# Side-chain swaps in a minibinder for Immunity protein 22

The target is Immunity protein 22 from the Chryseobacterium group.

Target sequence: MGLLSNILWAFQKKGYSSIEDFNKEITDYQTRILKEKASWEPHKVVIDAPEINVCYEAWIKGKEDIAVNETIIGDENEVFSEDNSDYDMFQVEFCAKLKADNGANFTALDLMYQLHNQVSHKELGDHIFFEGLTANDTEEQDNDLPLYFMYLGS

Starting binder: PMSEKDAFFAPYQAAEADYKRALDALRRARFRKGTSSAELEALQQEVRSLKRKLRAMRRFARERGWMPQ

Modelled complex:
Amino acid sequence: MGLLSNILWAFQKKGYSSIEDFNKEITDYQTRILKEKASWEPHKVVIDAPEINVCYEAWIKGKEDIAVNETIIGDENEVFSEDNSDYDMFQVEFCAKLKADNGANFTALDLMYQLHNQVSHKELGDHIFFEGLTANDTEEQDNDLPLYFMYLGS
Amino acid sequence: PMSEKDAFFAPYQAAEADYKRALDALRRARFRKGTSSAELEALQQEVRSLKRKLRAMRRFARERGWMPQ
């Protein structure tokens, strides 16, 4: 089972400038879905590293939609080719470098807040529900930072 | 009609599952030490093929009002 797979959240086309506002919204969302008090543990340390990479897919209109902390995975000429276009959008896999707010480790709240704001201005299609992270740690690998894959469901 | 829509959804869900599995395989191979160029190219080709298939299926469904624009 993936990391944070028990966290209920639906990504929205809305960034949050306040982590406190985000915490209220994710807590309220979980309470509504569960119809009971959320078991959300916002301050629990979930990743014991100051920096990580997270990969995910989204649709964007072009290179101008790539954030400063993101790189795309794959050949740029192929990814943005007309052959890969779907209604003036390109389905792209991203790798984002995230830095823990406290400089040491990620709490569940810090991580979810950053993940949300990372994709809040990107098109996710029908797959907007958070389904957790899977660590890339089952094989020997040549990674500078811990690497995770984010999964989204419908 | 209704049976055409029903006949679409099962293959579409299967294609999405195939894509997810192919993408997962490519991701793991890309970040694994020692993956050959031939293996990477084969995995990339499978992912490309499934993306094209899904785009065509989505276009087909949108044209019929089964999916939003």

All structures here, and all verdicts on whether binding rises, falls or holds, are computed rather than measured.

## Arg30→Phe

Problem: In the starting binder, our first reference, Arg30 on helix 1 rests against target Ile73 and forms a salt bridge with target Glu93. What does phenylalanine do here?

Solution: The variant ranks lower and is set aside. The ring still meets Ile73, but losing the salt bridge probably costs more than a hydrophobic side chain returns.

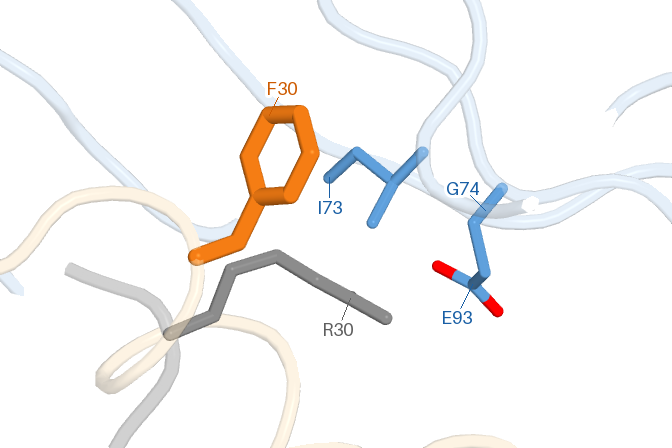
Arg30→Phe beside target Ile73 and Glu93, with the old side chain gray, the new one orange and target residues blue. These views use one predicted model apiece and draw its polar contacts as dashes; the text counts only contacts that most of the models share.

## Arg32→Lys

Problem: The binder's loop residue Arg32 only grazes target Glu140. Does lysine make a difference?

Solution: The predicted effect is neutral, so the reference stays. Lysine keeps both the charge and the marginal contact.

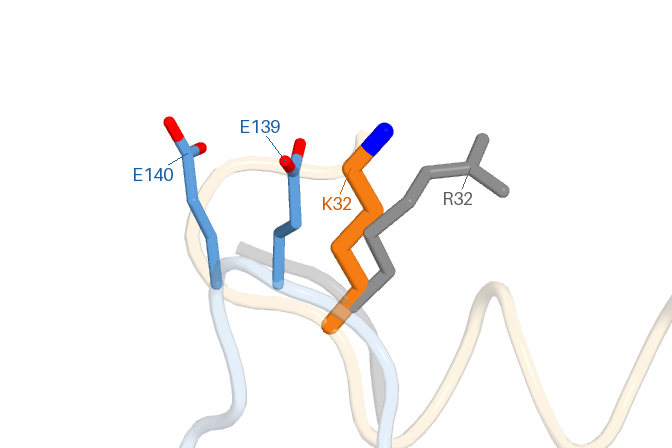
Arg32→Lys near target Glu139 and Glu140.

## Arg55→Lys

Problem: On binder helix 2, Arg55 lies against target Asn84 and Asp86, hydrogen-bonding to Asn84 and the Asp83 backbone. How does lysine compare?

Solution: The modelled interface improves, and this becomes the reference. Lys55 hydrogen-bonds to the backbone of target Glu82 and Ser85, while binder Arg58 gains a salt bridge to target Asp86 and contact with Tyr87. The smaller charged tip may fit this acidic loop better and leave room for its neighbor.

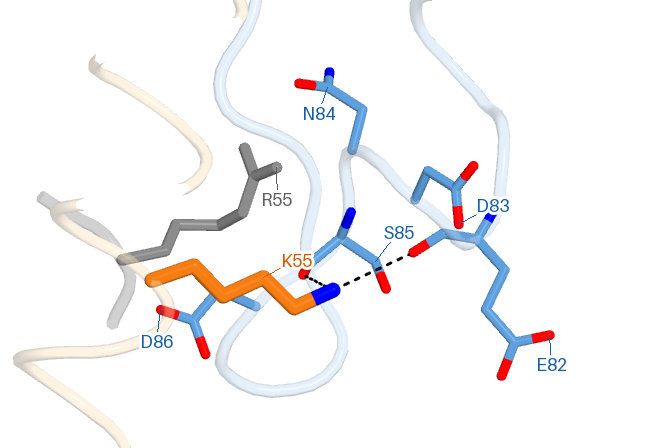
Arg55→Lys at the target loop from Glu82 to Asp86.

## Glu16→Asp and Phe31→Tyr

Problem: On binder helix 1, Glu16 sits near the like-charged target Asp126. Phe31 covers target Leu147 and Phe149, and its backbone hydrogen-bonds to Thr138. What happens when both change?

Solution: The pair is predicted to strengthen binding and is carried forward. Asp16 hydrogen-bonds to target His127, and Tyr31 keeps both hydrophobic contacts. The shorter acid may ease repulsion, but neither swap can be credited alone.

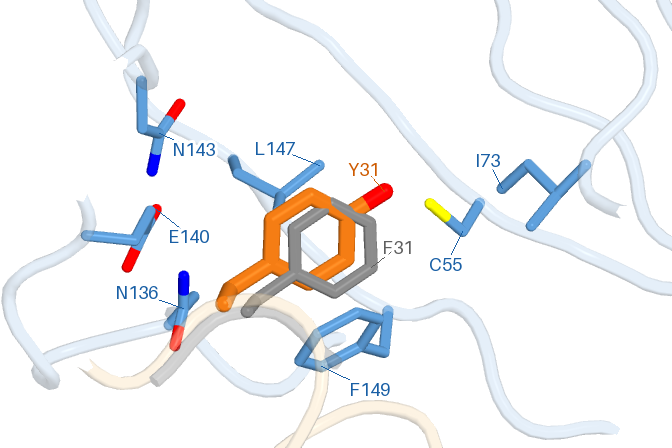
Phe31→Tyr with target Leu147, Phe149 and their surroundings.

## Lys55→Glu

Problem: Binder Lys55 donates hydrogen bonds to the backbone of target Glu82 and Ser85. What follows from reversing its charge?

Solution: The modelled interaction gets much weaker, and lysine stays. Glutamate cannot donate those bonds and is probably repelled by nearby target Asp86. Binder Arg58 also loses its contacts with target Trp59, Asp86 and Tyr87.

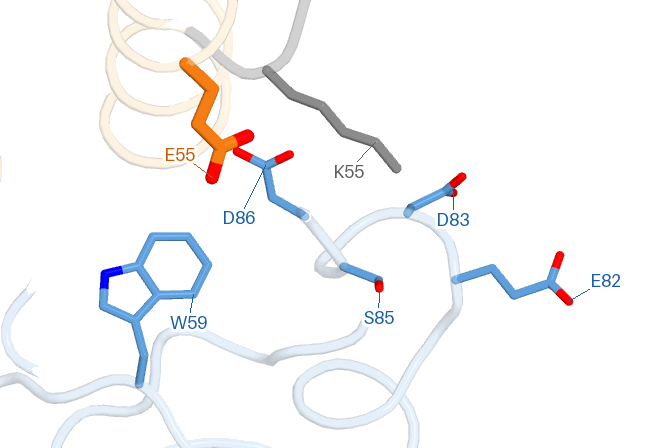
Lys55→Glu near target Glu82, Ser85 and Asp86.

## Arg30→Thr and Tyr31→Lys

Problem: Binder Arg30 engages target Ile73 and Glu93, while Tyr31 lies over target Leu147 and Phe149. How do threonine and lysine fare together?

Solution: This variant ranks far lower and is dropped. Thr30 makes no lasting contact. Lys31 touches Leu147 and forms a backbone hydrogen bond to target Gln141, but leaves Phe149. The missing salt bridge and the missing ring could both contribute.

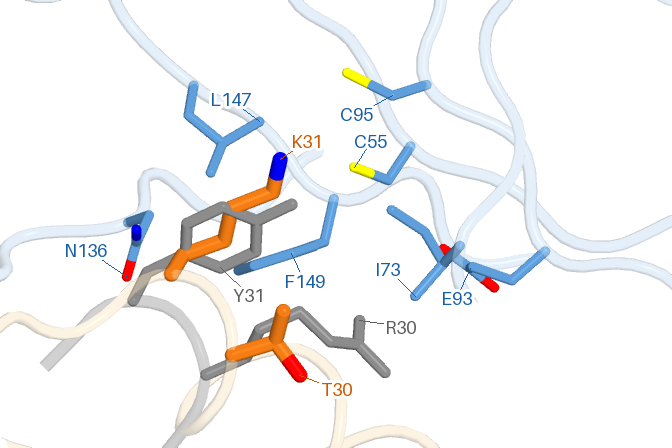
Arg30→Thr and Tyr31→Lys facing target Ile73, Glu93, Leu147 and Phe149.

## Arg27→Glu

Problem: Arg27, on binder helix 1, lies against target Phe149 and forms a salt bridge with Glu93. Can glutamate take its place?

Solution: The predicted effect is strongly negative, so arginine remains. The binder can no longer be placed reliably, leaving no contacts to interpret. An acid facing Glu93 would plausibly turn attraction into repulsion.

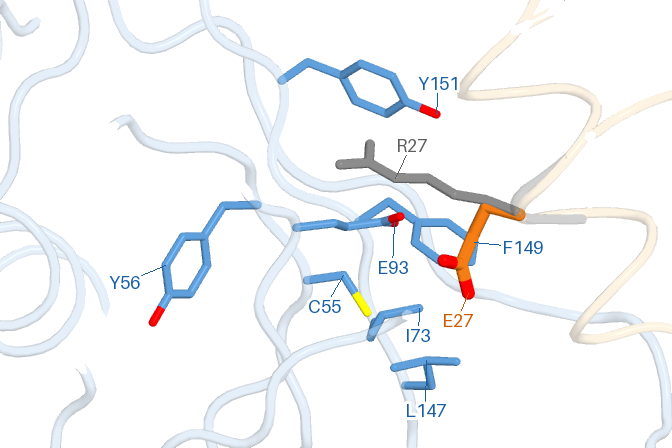
Arg27→Glu overlaid on the reference pose, near target Glu93 and Phe149.

## Lys20→Gln

Problem: Lys20, on binder helix 1, leans against target His127. What does a neutral amide do there?

Solution: The variant ranks higher and becomes the reference. Gln20 keeps the His127 contact. Elsewhere, binder Leu23 comes against target Glu93, while binder Arg27 loses its close packing there but keeps the salt bridge. These small shifts do not clearly explain the gain.

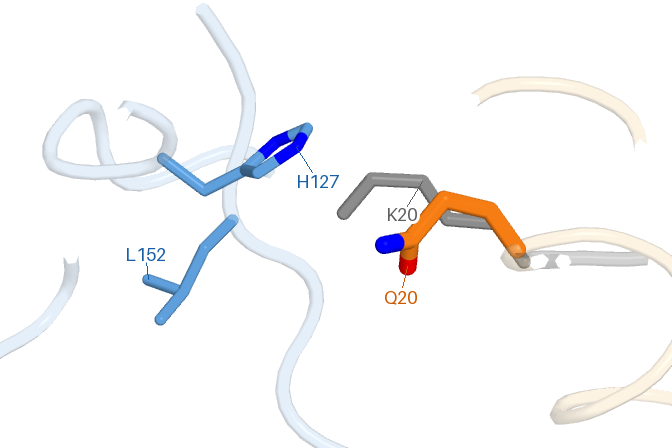
Lys20→Gln beside target His127 and Leu152.

## Arg27→Ile

Problem: Binder Arg27 pairs with target Glu93 and touches Phe149. How does a branched hydrophobic residue serve?

Solution: The modelled interface deteriorates sharply, and the swap is discarded. Ile27 meets target Cys55, Ile73 and Phe149, but the binder shifts, losing contacts with target Glu57, His127 and Tyr151 while forming others. Together with the glutamate variant, this suggests that the salt bridge helps hold the helix in position.

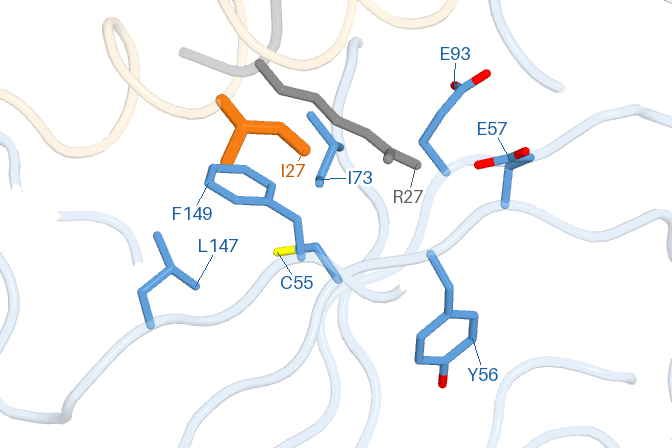
Arg27→Ile among target Cys55, Ile73, Glu93 and Phe149.

## Asp6→Glu

Problem: Asp6, early in binder helix 1, has no persistent partner on the target. Does a longer acid matter?

Solution: The ranking holds level, and Asp6 stays. Glutamate finds no partner either, as expected away from the interface.

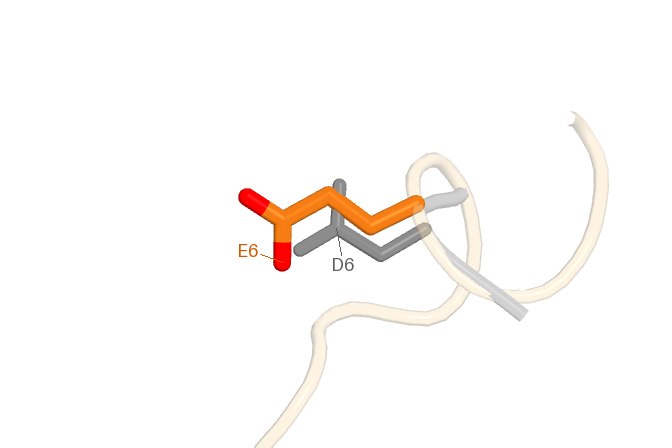
Asp6→Glu, with no target residue close enough to draw.

## Tyr31→Gln

Problem: Binder Tyr31 covers target Leu147 and Phe149, with a backbone hydrogen bond to Thr138. Can glutamine fill this role?

Solution: The swap is predicted to weaken binding greatly and is not kept. No dependable binding arrangement emerges. A flexible polar side chain probably cannot cover this hydrophobic patch as a ring does.

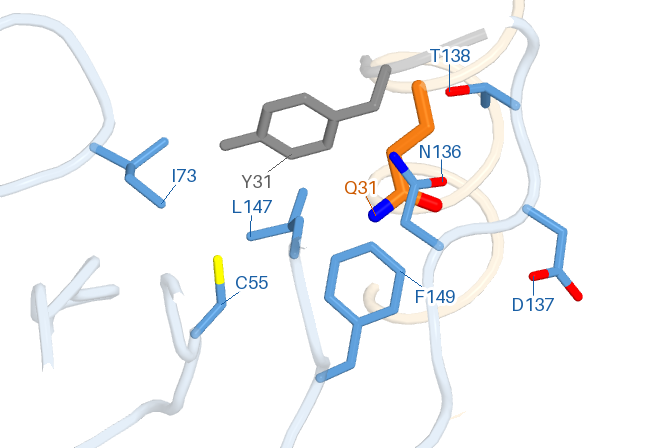
Tyr31→Gln superimposed on the reference pose, near target Thr138, Leu147 and Phe149.

## Arg62→Phe

Problem: Arg62, on binder helix 2, forms a salt bridge with target Asp86 and both touches and hydrogen-bonds to Tyr87. What does an aromatic ring offer?

Solution: The modelled interaction gets weaker, leaving the reference in place. Phe62 settles on neither partner. Binder Arg59 picks up a salt bridge to Asp86, but apparently does not make up the loss.

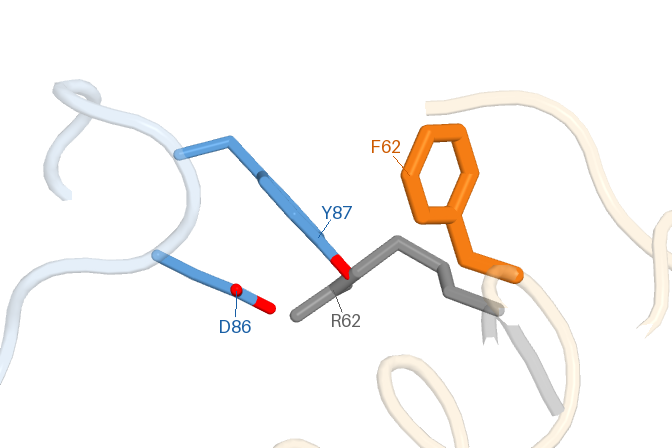
Arg62→Phe near target Asp86 and Tyr87.

## Tyr31→Glu and Arg58→Tyr

Problem: Binder Tyr31 sits on target Leu147 and Phe149. On helix 2, Arg58 lies against target Trp59 and Tyr87 and pairs with Asp86. What is the combined effect?

Solution: The variant ranks far lower, with no trustworthy placement, and neither swap is kept. It puts a charge at a hydrophobic patch and removes the cation from a salt bridge, so either change could be responsible.

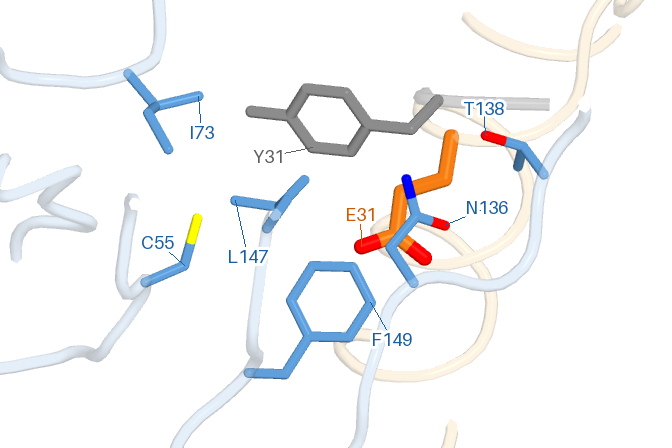
Tyr31→Glu laid over the reference pose, near target Leu147 and Phe149.

## Arg30→Met

Problem: Binder Arg30 touches target Ile73 and pairs with Glu93. Is long, flexible methionine a match?

Solution: The predicted effect is negative, so Arg30 is retained. Like phenylalanine, methionine preserves the Ile73 contact without the salt bridge, again suggesting that the charge matters.

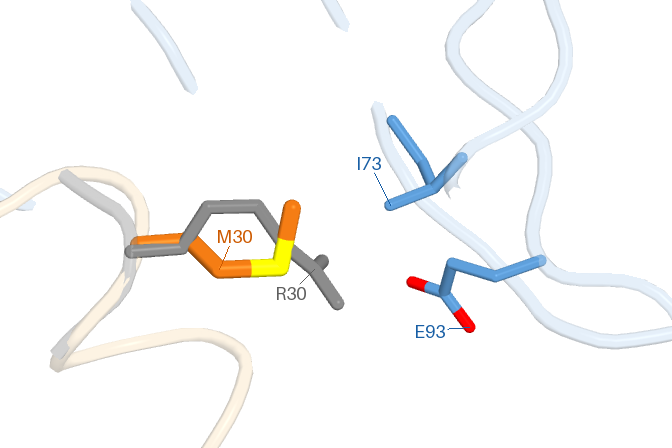
Arg30→Met beside target Ile73 and Glu93.

## Leu23→Ile

Problem: Leu23, on binder helix 1, rests against target Glu57 and Glu93. What does moving its branch point do?

Solution: Predicted binding is essentially unchanged, and leucine stays. Ile23 touches only Glu93, so the Glu57 contact seems to add little.

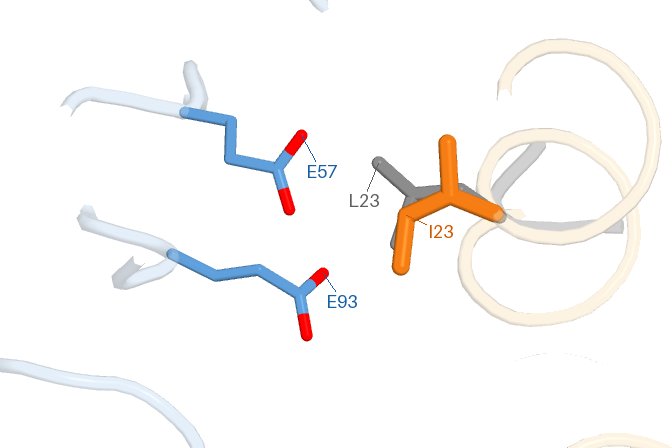
Leu23→Ile near target Glu57 and Glu93.

## Tyr19→His

Problem: Tyr19, on binder helix 1, lies against target Glu57 and hydrogen-bonds to it. How does a smaller ring perform?

Solution: The variant ranks about level and does not replace the reference. His19 only brushes target Glu57 and Gln91, which suggests the hydrogen bond is dispensable.

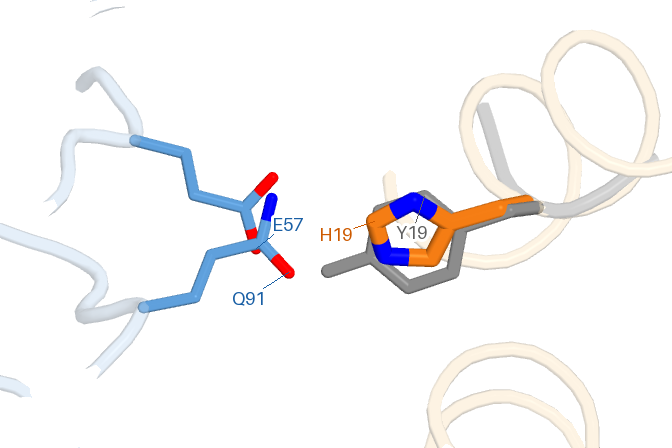
Tyr19→His near target Glu57 and Gln91.

## Arg62→Leu

Problem: Binder Arg62 engages target Asp86 and Tyr87. What happens with an aliphatic side chain?

Solution: The modelled interface deteriorates, and arginine is kept. Leu62 scarcely reaches Tyr87. As with phenylalanine, the lost salt bridge and hydrogen bond are the likely cause.

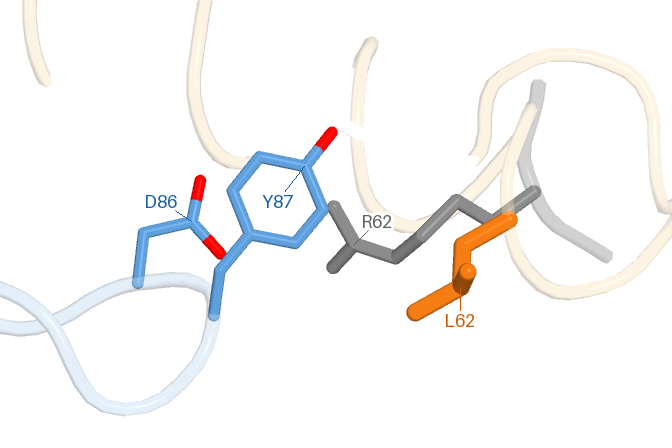
Arg62→Leu near target Asp86 and Tyr87.

## Tyr31→Trp

Problem: Binder Tyr31 lies over target Leu147 and Phe149, its backbone bonded to Thr138. How does a larger ring fit?

Solution: The modelled interaction is about as strong as before, so tyrosine stays. Trp31 keeps both hydrophobic contacts and adds target Ile73, though the backbone bond is absent. Being aromatic seems to matter more here than ring size.

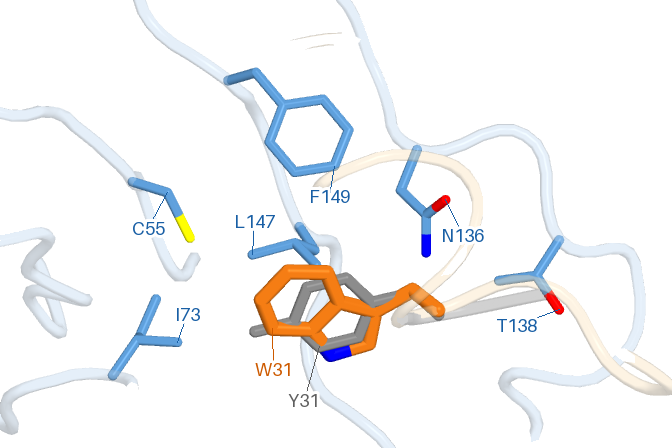
Tyr31→Trp among target Ile73, Thr138, Leu147 and Phe149.

## Lys55→Arg

Problem: Binder Lys55 hydrogen-bonds to the backbone of target Glu82 and Ser85. With the other adopted swaps in place, how does arginine compare?

Solution: It ranks lower, and lysine remains. Arg55 regains its original contacts with target Asp83, Asn84 and Asp86, but binder Lys51 loses its hydrogen bond to Asn84, and helix 1 loses contacts too. Both comparisons suggest that lysine's shape suits this loop better.

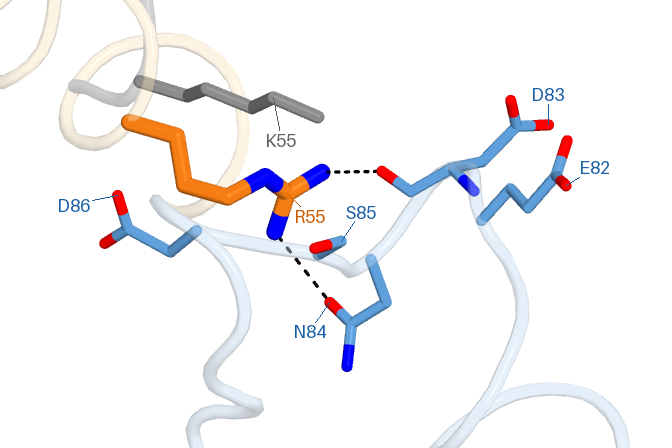
Lys55→Arg at the target loop from Glu82 to Asp86.

## The final design

The best design carries Glu16→Asp, Lys20→Gln, Phe31→Tyr and Arg55→Lys. It ranks far higher than the starting binder, and its interface is predicted with confidence.

Final binder: PMSEKDAFFAPYQAADADYQRALDALRRARYRKGTSSAELEALQQEVRSLKRKLKAMRRFARERGWMPQ

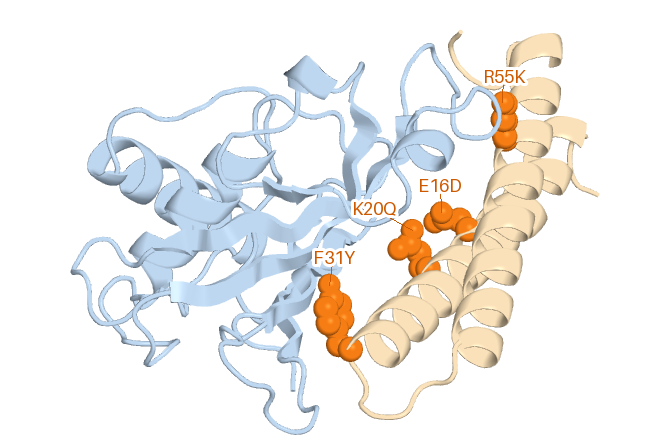
The final complex, with the target pale blue, the binder pale orange and the changed side chains as orange spheres.

## What this target wants

On binder helix 1, the predictions favor arginines at 27 and 30, both paired with target Glu93, and an aromatic residue at 31 over target Leu147 and Phe149. Near target His127, they favor Gln20 and Asp16, though the latter was tested only alongside Tyr31.

On helix 2, they favor positive side chains facing the target's acidic loop: lysine at 55 for its backbone, and arginine at 62 for Asp86 and Tyr87. Binder Arg48, Lys51 and Arg58 also make contacts, but none was changed alone. Binder positions 6, 19, 23 and 32 tolerate the modest swaps tried.

The predictions argue against acids at 27 or 55, hydrophobic replacements for the arginines at 27, 30 or 62, and giving up the ring at 31.